# Mutational analysis of a nanobody against a Liberibacter DnaB-like domain

The target was a Liberibacter protein containing a DNA helicase DnaB-like N-terminal domain, and the sequence used may represent a single domain of it. The binding site was a largely helical surface that included a short stretch of loop.

Target sequence: MKKIEKDFFIEFEQEILGYMLFGGDLKQISIFLKEKHFIDPIHQEMFKAILLAHDRFGKINPLIVKRIMSSDVVDSFESKTNISLSTYLANLLANTSSISTHGVNSARRVIN

Starting binder, a 124-residue nanobody (VHH): QVQLVESGGSLVQPGGSLRLSCAASGRTSSIMAMGWFRQAPGKEREFVAAIVLAPDNTNYADSAKGRFTLSRDNTKNTVYLQMNSLKPDDTAVYYCAAMRIIGNILSAESYSYWGQGTQVTVSS

Here is the predicted structure of the unmutated complex.
């Protein structure tokens, strides 16, 4: 997959995760979206952690999600990017307010 | 599309201060992070400082720590690099850059958009 094409899919993945973090309809999304549909391995782990945070605590935020994720995964992300995982999650959440109606559409584009 | 315009580059004496600005325009909602890089003649472009936008989280190169401060004006889509205690070794063209997809914030290759550069010269 070319870098430009991969970047487009990564952007959709970011929109989906932001939607989920904001409190989007996880039941609707989980009907068709699975972790394997994400190209970026860290987004696969975030997807799983967001679902677990919802099921286990009834709330989703960057701190809870980071706590659920394995320390090895978090450390790998932070060493590769030089950005804390919670900062990245907060950024995804902050960018969601303009795209909340597009979260489901972005999810459908990722699986195709 | 994002356009970045740097300003504030100047000639200053050693020990002096200078404030660089980078204004972003266009589709700025796609920007995850903004950073500053510099390039002296005959040298590779090197990382200076970067900020992840919302929440504002900053990273500095070792050469910048304690001397440079990166900040942001949310209402103007502008980042500022306040440079204090300037040394001749800080002489370079300073480039503003923006990142759409998070990558290694220290690596120029992770940044998709670049400004034209602004010259900073530190000399007696």
């Amino acid at each position: 997959m070319k870098k430009i094409e991969k970047d487009f899919f990564i952007e959709f993945e970011q929109e989906i995760l932001g939607y989920m973090l904001f409190g989007g309809d996880l039941k609707q999304i989980s009907i068709f979206l699975k972790e394997k549909h994400f190209i970026d391995p860290i987004h696969q782990e975030m997807f799983k952690a967001i679902l677990l945070a919802h099921d286990r605590f009834g709330k989703i935020n960057p701190l809870i999600v980071k706590r659920i994720m394995s320390s090895d995964v978090v450390d790998s992300f932070e060493s590769k990017t030089n950005i804390s995982l919670s900062t990245y999650l907060a950024n995804l959440l902050a960018n969601t307010s303009s795209i909340s109606t597009h979260g489901v559409n972005s999810a459908r584009r990722v699986i195709n | 599309q994002v356009q970045l315009v740097e300003s504030g580059g100047s000639l200053v004496q050693p020990g002096g201060s200078l404030r660089l600005s980078c204004a972003a325009s266009g589709r700025t909602s796609s920007i995850m992070a903004m950073g500053w890089f510099r390039q002296a003649p005959g040298k590779e472009r090197e990382f200076v400082a970067a900020i992840v936008l919302a929440p504002d989280n900053t990273n500095y190169a070792d050469s910048a720590k304690g001397r440079f401060t990166l900040s942001r004006d949310n209402t103007k889509n502008t980042v500022y690099l306040q440079m204090n205690s300037l040394k001749p070794d800080d002489t370079a063209v300073y480039y503003c850059a923006a990142m759409r997809i998070i990558g290694n914030i220290l690596s120029a290759e992770s940044y998709s958009y670049w400004g034209q550069g602004t010259q900073v010269t530190v000399s007696s």

None of these binders was made or assayed; all structures and binding outcomes were computed. Residues were numbered sequentially along each chain, not by an antibody scheme.

In the starting model, the binder's CDR1 and CDR2 loops faced the helical stretch from target T87 to N91. CDR3 reached from target D7, I10 and E11 to the target loop at N82 and I83. All mutations were in the binder, and each mutant was compared with the working design, the best sequence up to that point.

(1) L106Y replaced a CDR3 leucine that rested against target N82. Predicted binding was greatly diminished. The mutant could not be placed reliably on the target, so no contacts were available to explain the loss, although the ring may have been too bulky beside the target loop.

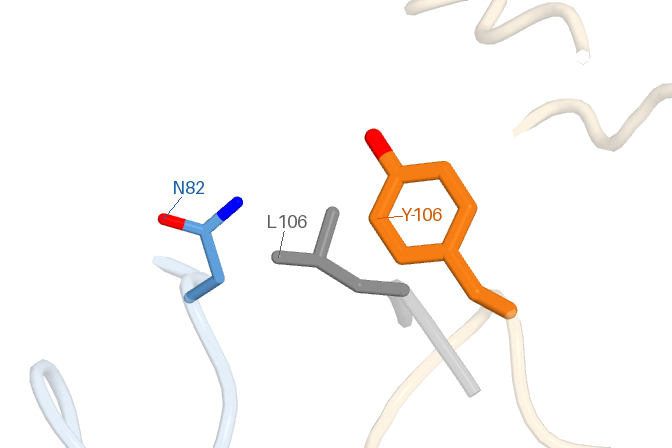
L106Y beside target N82, with the old side chain in gray, the new one in orange and the target in blue. Dashes in these pictures mark polar contacts in a single prediction; the text goes by what most predictions agree on, which may be fewer bonds.

(2) I105F altered a CDR3 isoleucine that lay against target N82 and I83 and shared a backbone-to-backbone hydrogen bond with target T81. The variant showed sharply reduced binding in the prediction. No dependable binding pose emerged. A rigid aromatic ring may not have fitted where the two backbones met.

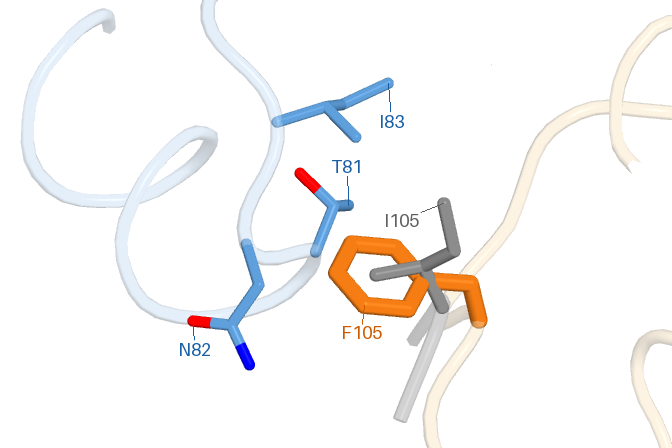
I105F with target T81, N82 and I83.

(3) N57T changed a CDR2 asparagine that only grazed target T87. Relative to the working design, it made the nanobody a better predicted binder, and it was carried forward. The threonine sat against target T87, plausibly because its branched side chain offered a methyl group at short reach. Elsewhere, binder I102 gained a backbone hydrogen bond to target Q14 and lost contact with target I83, so the benefit may not have been purely local.

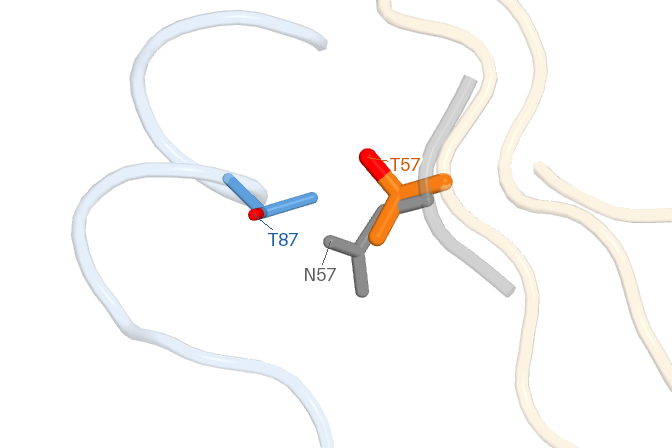
N57T with target T87.

(4) L106Q put a polar amide in place of the CDR3 leucine next to target N82. The mutant was predicted to bind on par with the working design and was not adopted. Glutamine kept the contact with N82, while binder L53 lost its backbone hydrogen bond to target N91. Position 106 apparently did not require a hydrophobic side chain.

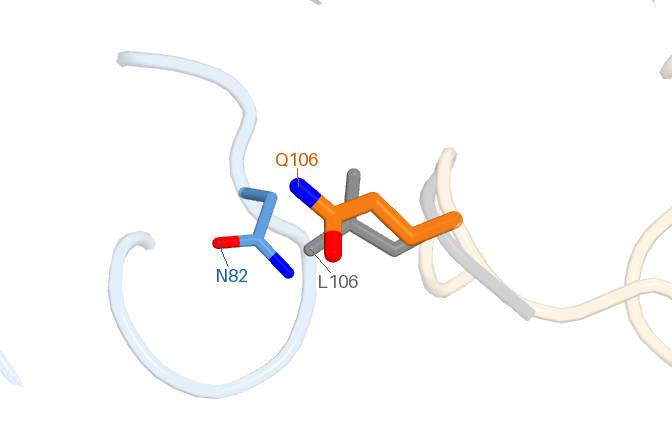
L106Q with target N82.

(5) P55L+N59L changed two CDR2 residues: a proline touching target T87 and A90, and an asparagine at the edge of target N82. The computed outcome was no real change in binding, and neither mutation was kept. Binder L55 touched A90 alone, and L59 made fuller contact with N82. Target N91 lost its contact with binder V52 and its hydrogen bond to the A54 backbone. These gains and losses may have cancelled.

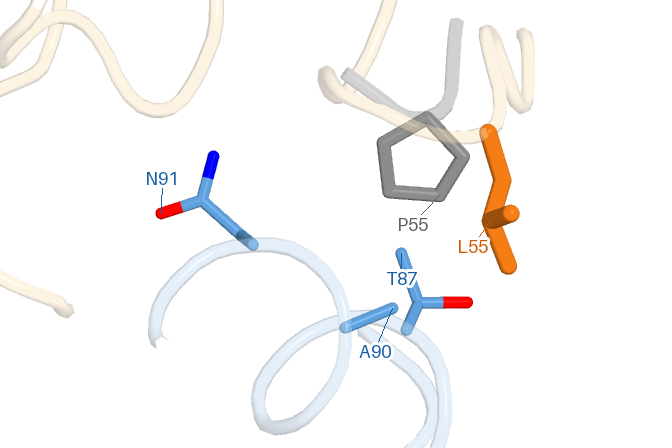
P55L with target T87, A90 and N91.

(6) L53F enlarged a CDR2 residue whose backbone was hydrogen-bonded to target N91. Modelled binding was severely diminished, and no reliable complex was obtained. The original backbone contact did not explain this sensitivity to the side chain, though leucine may have helped to shape CDR2.

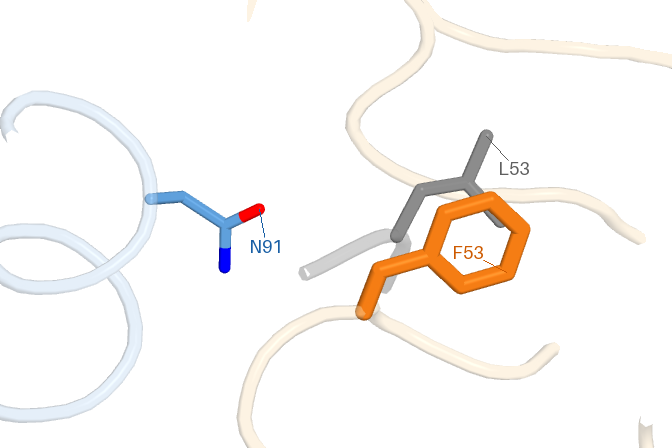
L53F with target N91.

(7) M32F+L106D replaced the CDR1 methionine on target Y88 and the CDR3 leucine on target N82. The variant showed reduced predicted binding. Binder F32 reached target I83, Y88 and N91, D106 hydrogen-bonded to N82, and I102 regained contact with I83. However, the hydrogen bonds from the binder's I102 backbone to target Q14 and from binder N104 to N82 disappeared. Those losses may have outweighed the new contacts, but neither mutation could be singled out.

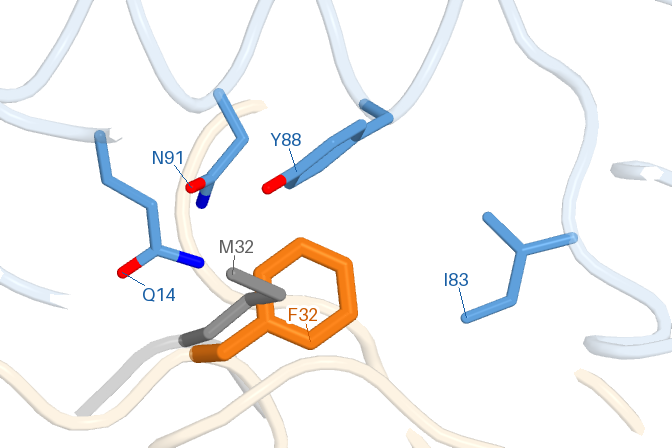
M32F with target Q14, I83, Y88 and N91.

(8) I105N introduced a polar residue of similar size where isoleucine met target T81, N82 and I83. Relative to the working design, it made a far poorer predicted binder, with no trustworthy pose. Together with I105F, this suggested that both aliphatic character and shape mattered against the target loop.

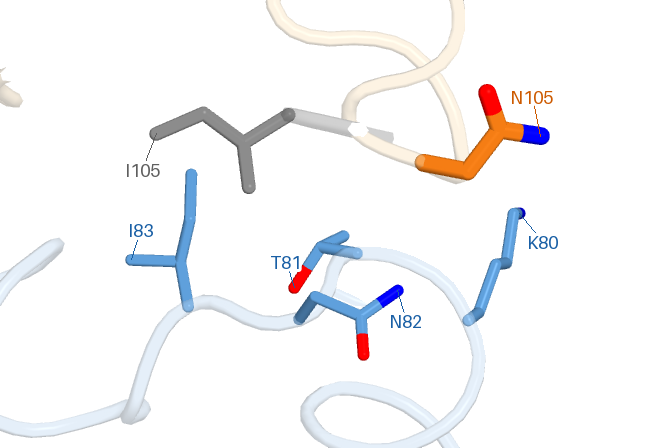
I105N laid onto the earlier design's pose, with target K80, T81, N82 and I83.

(9) N104R replaced a CDR3 asparagine that touched target T81 and hydrogen-bonded to target N82. The mutant was expected to bind much more loosely than the working design, and its position on the target was unresolved. A long, charged arginine probably could not reproduce the short amide's hydrogen bond.

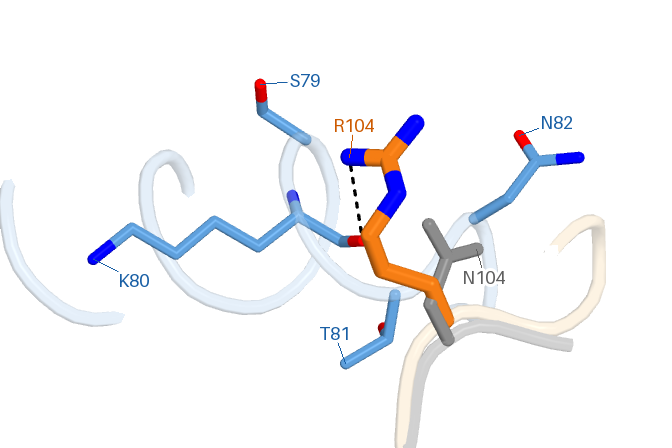
N104R with target S79, K80, T81 and N82.

(10) R27K+M32L changed two CDR1 residues: an arginine without persistent target contact and the methionine on target Y88. The outcome was a predicted gain in binding, and both mutations joined N57T in the working design. Binder L32 contacted target Y88 and N91, whereas K27 only brushed target E11. Leucine may have fitted beside the tyrosine ring with less flexibility than methionine, but the two mutations were not tested separately.

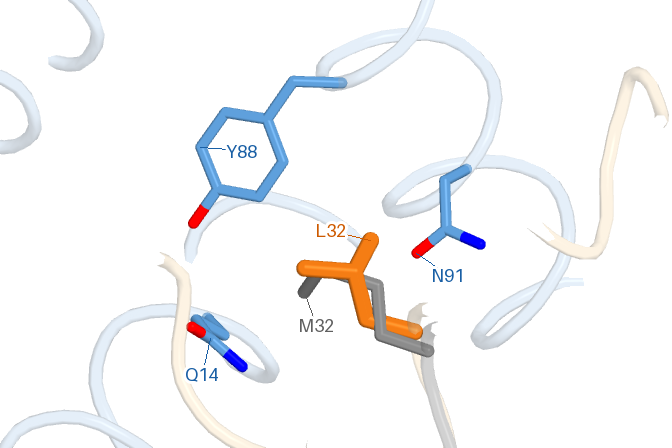
M32L with target Q14, Y88 and N91.

(11) T57S+I105H altered the CDR2 threonine, by then only lightly touching target T87, and the CDR3 isoleucine at target T81, N82 and I83. Predicted binding was greatly diminished. Binder H105 kept the isoleucine's contacts and added a hydrogen bond to the T81 backbone, while S57 made no lasting contact. Binder V52 lost target T87 and N91, and binder N59 lost a hydrogen bond that it had been making to the N82 backbone. The result was consistent with a preference for isoleucine at 105, although T57S may have contributed.

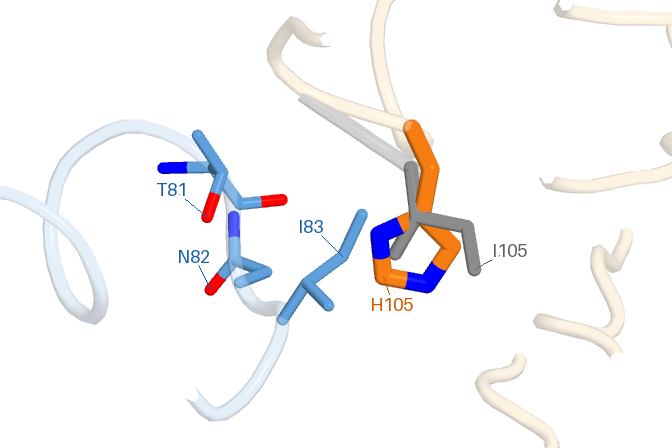
I105H with target T81, N82 and I83.

(12) I101V shortened a CDR3 isoleucine lying against target D7, I10 and E11. The variant showed essentially unchanged binding in the model and was not adopted. Valine touched the same residues, suggesting that a smaller branched side chain covered this helical patch adequately.

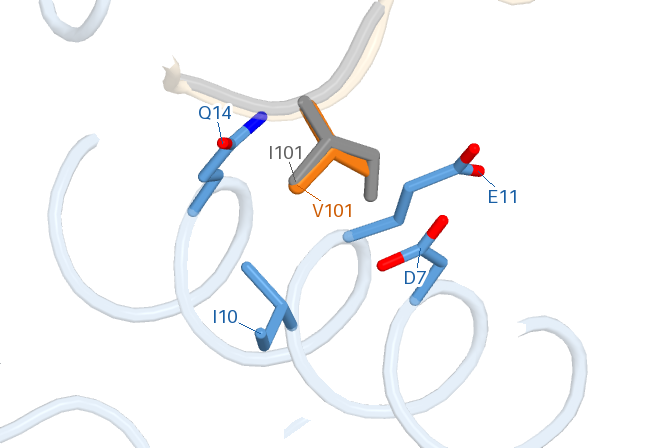
I101V with target D7, I10, E11 and Q14.

(13) R100S+I102Y replaced a CDR3 arginine salt-bridged to target E11 and an isoleucine nestled against target F77, T81 and Y88. Both had backbone hydrogen bonds to target Q14. Relative to the working design, the pair made a much poorer predicted binder. The Q14 bonds survived, and binder S100 hydrogen-bonded to E11. Binder Y102 kept the isoleucine's contacts, extended to target D40, I42 and H43, and hydrogen-bonded to D40. However, binder V52 lost target N91, and binder N59 lost its bond to target N82. The missing salt bridge, the added bulk or both could have been responsible.

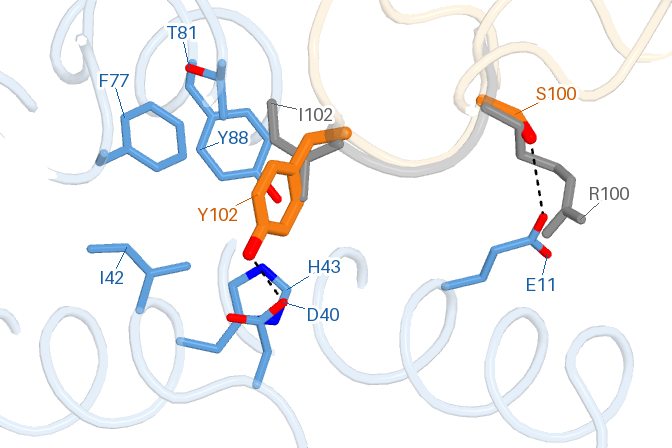
R100S+I102Y with target E11, D40, I42, H43, F77, T81 and Y88.

(14) I102W changed only the isoleucine at target F77, T81 and Y88, whose backbone bonded to target Q14. The mutant was predicted to bind far more weakly than the working design. Tryptophan lay against target I83, Y88 and N91, giving up F77, T81 and the Q14 bond. Binder L32 lost Y88, and the bond from binder N59 to target N82 was absent. The indole was probably too large for the isoleucine's space and intruded on that of L32.

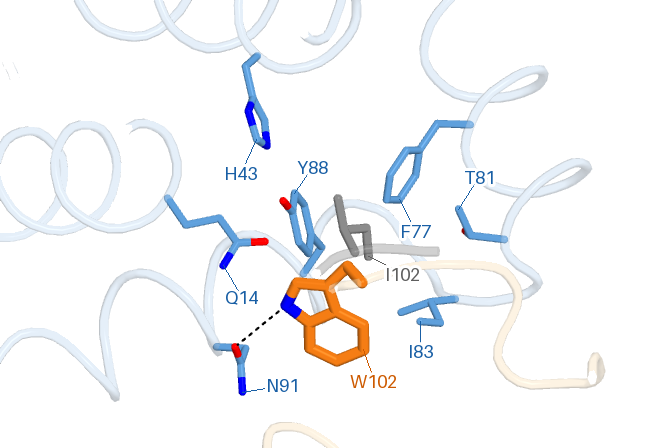
I102W with target Q14, H43, F77, T81, I83, Y88 and N91.

(15) L32K placed a charge at the CDR1 position touching target Y88 and N91. The outcome was a large loss of predicted binding. Lysine contacted target N95 instead. Binder V52 lost target I83, binder P55 lost target T87, and the binder's R100 backbone lost its bond to target Q14. The surface around Y88 apparently favored a nonpolar partner.

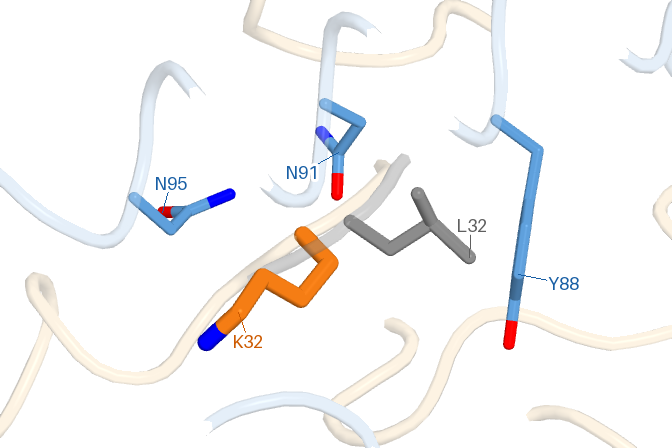
L32K with target Y88, N91 and N95.

(16) I101V+G103L shortened the isoleucine on target D7, I10 and E11 and added a side chain to a CDR3 glycine that skimmed target T81 and I83. Computed binding was severely diminished, with no credible pose. Because I101V alone had been neutral, G103L was the likely cause. Leucine may have crowded the target or prevented a backbone conformation available to glycine.

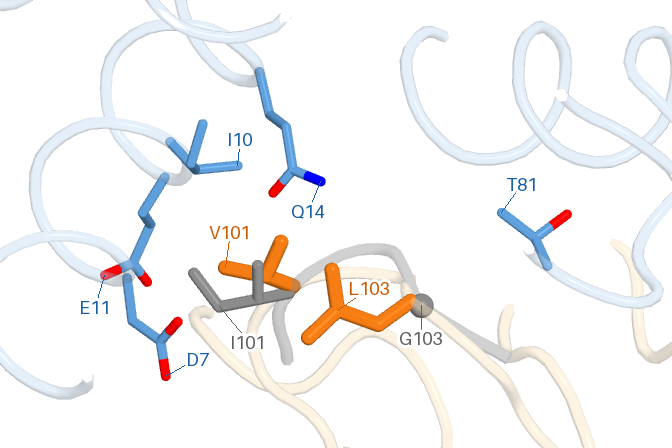
I101V+G103L with target D7, I10, E11, Q14 and T81.

(17) N104A removed the CDR3 amide that hydrogen-bonded to target N82. The variant showed greatly reduced predicted binding. Alanine made only glancing contact with target K80 and T81. Binder V52 lost target N91, binder I102 lost T81, and binder N59 lost its bond to the N82 backbone. Since both a longer and a shorter replacement had fared badly, asparagine's reach and hydrogen bonding probably helped to seat CDR3.

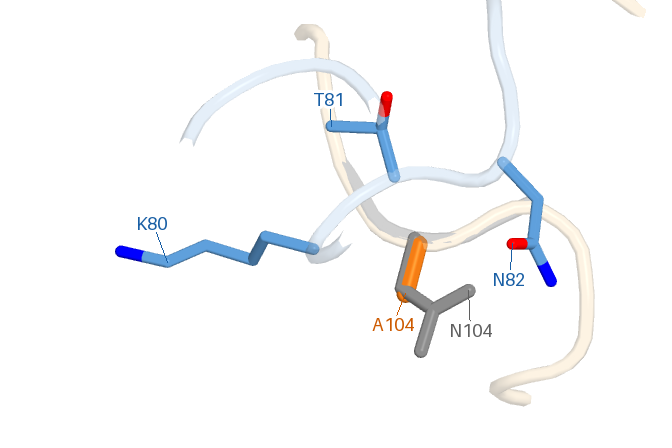
N104A with target K80, T81 and N82.

The best design overall was R27K+M32L+N57T. It was predicted to bind far better than the starting nanobody, and its interface was modelled with confidence.

Final sequence: QVQLVESGGSLVQPGGSLRLSCAASGKTSSILAMGWFRQAPGKEREFVAAIVLAPDTTNYADSAKGRFTLSRDNTKNTVYLQMNSLKPDDTAVYYCAAMRIIGNILSAESYSYWGQGTQVTVSS

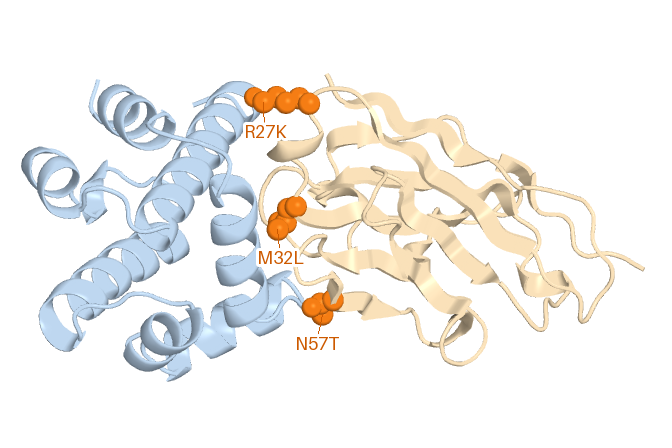
The final complex, with the target in pale blue, the binder in pale orange and the side chains that differ from the start as orange spheres.

Overall, the predictions favored keeping CDR3, which carried much of the interface, and making modest changes in CDR1 and CDR2. In CDR3 they favored isoleucine at 102 against target F77, T81 and Y88, glycine at 103, asparagine at 104 to bond with target N82, and isoleucine at 105 against the target loop, with its backbone paired to target T81. Binder R100 supplied a salt bridge to target E11, although its contribution was not isolated. Position 101 accepted isoleucine or valine, and 106 accepted leucine or glutamine.

Outside CDR3, the favored binder had leucine at 32 against target Y88 and N91, threonine at 57, and the compact nonpolar V52 and P55 around target T87, with binder N59 bonded to the target's N82 backbone. The predictions disfavored lysine at 32, polar replacements at 105, and every mutant that introduced an aromatic ring at 32, 53, 102, 105 or 106, though some of these carried a second mutation. Added contacts brought no predicted benefit in mutants that also lost the existing hydrogen bonds to target N82.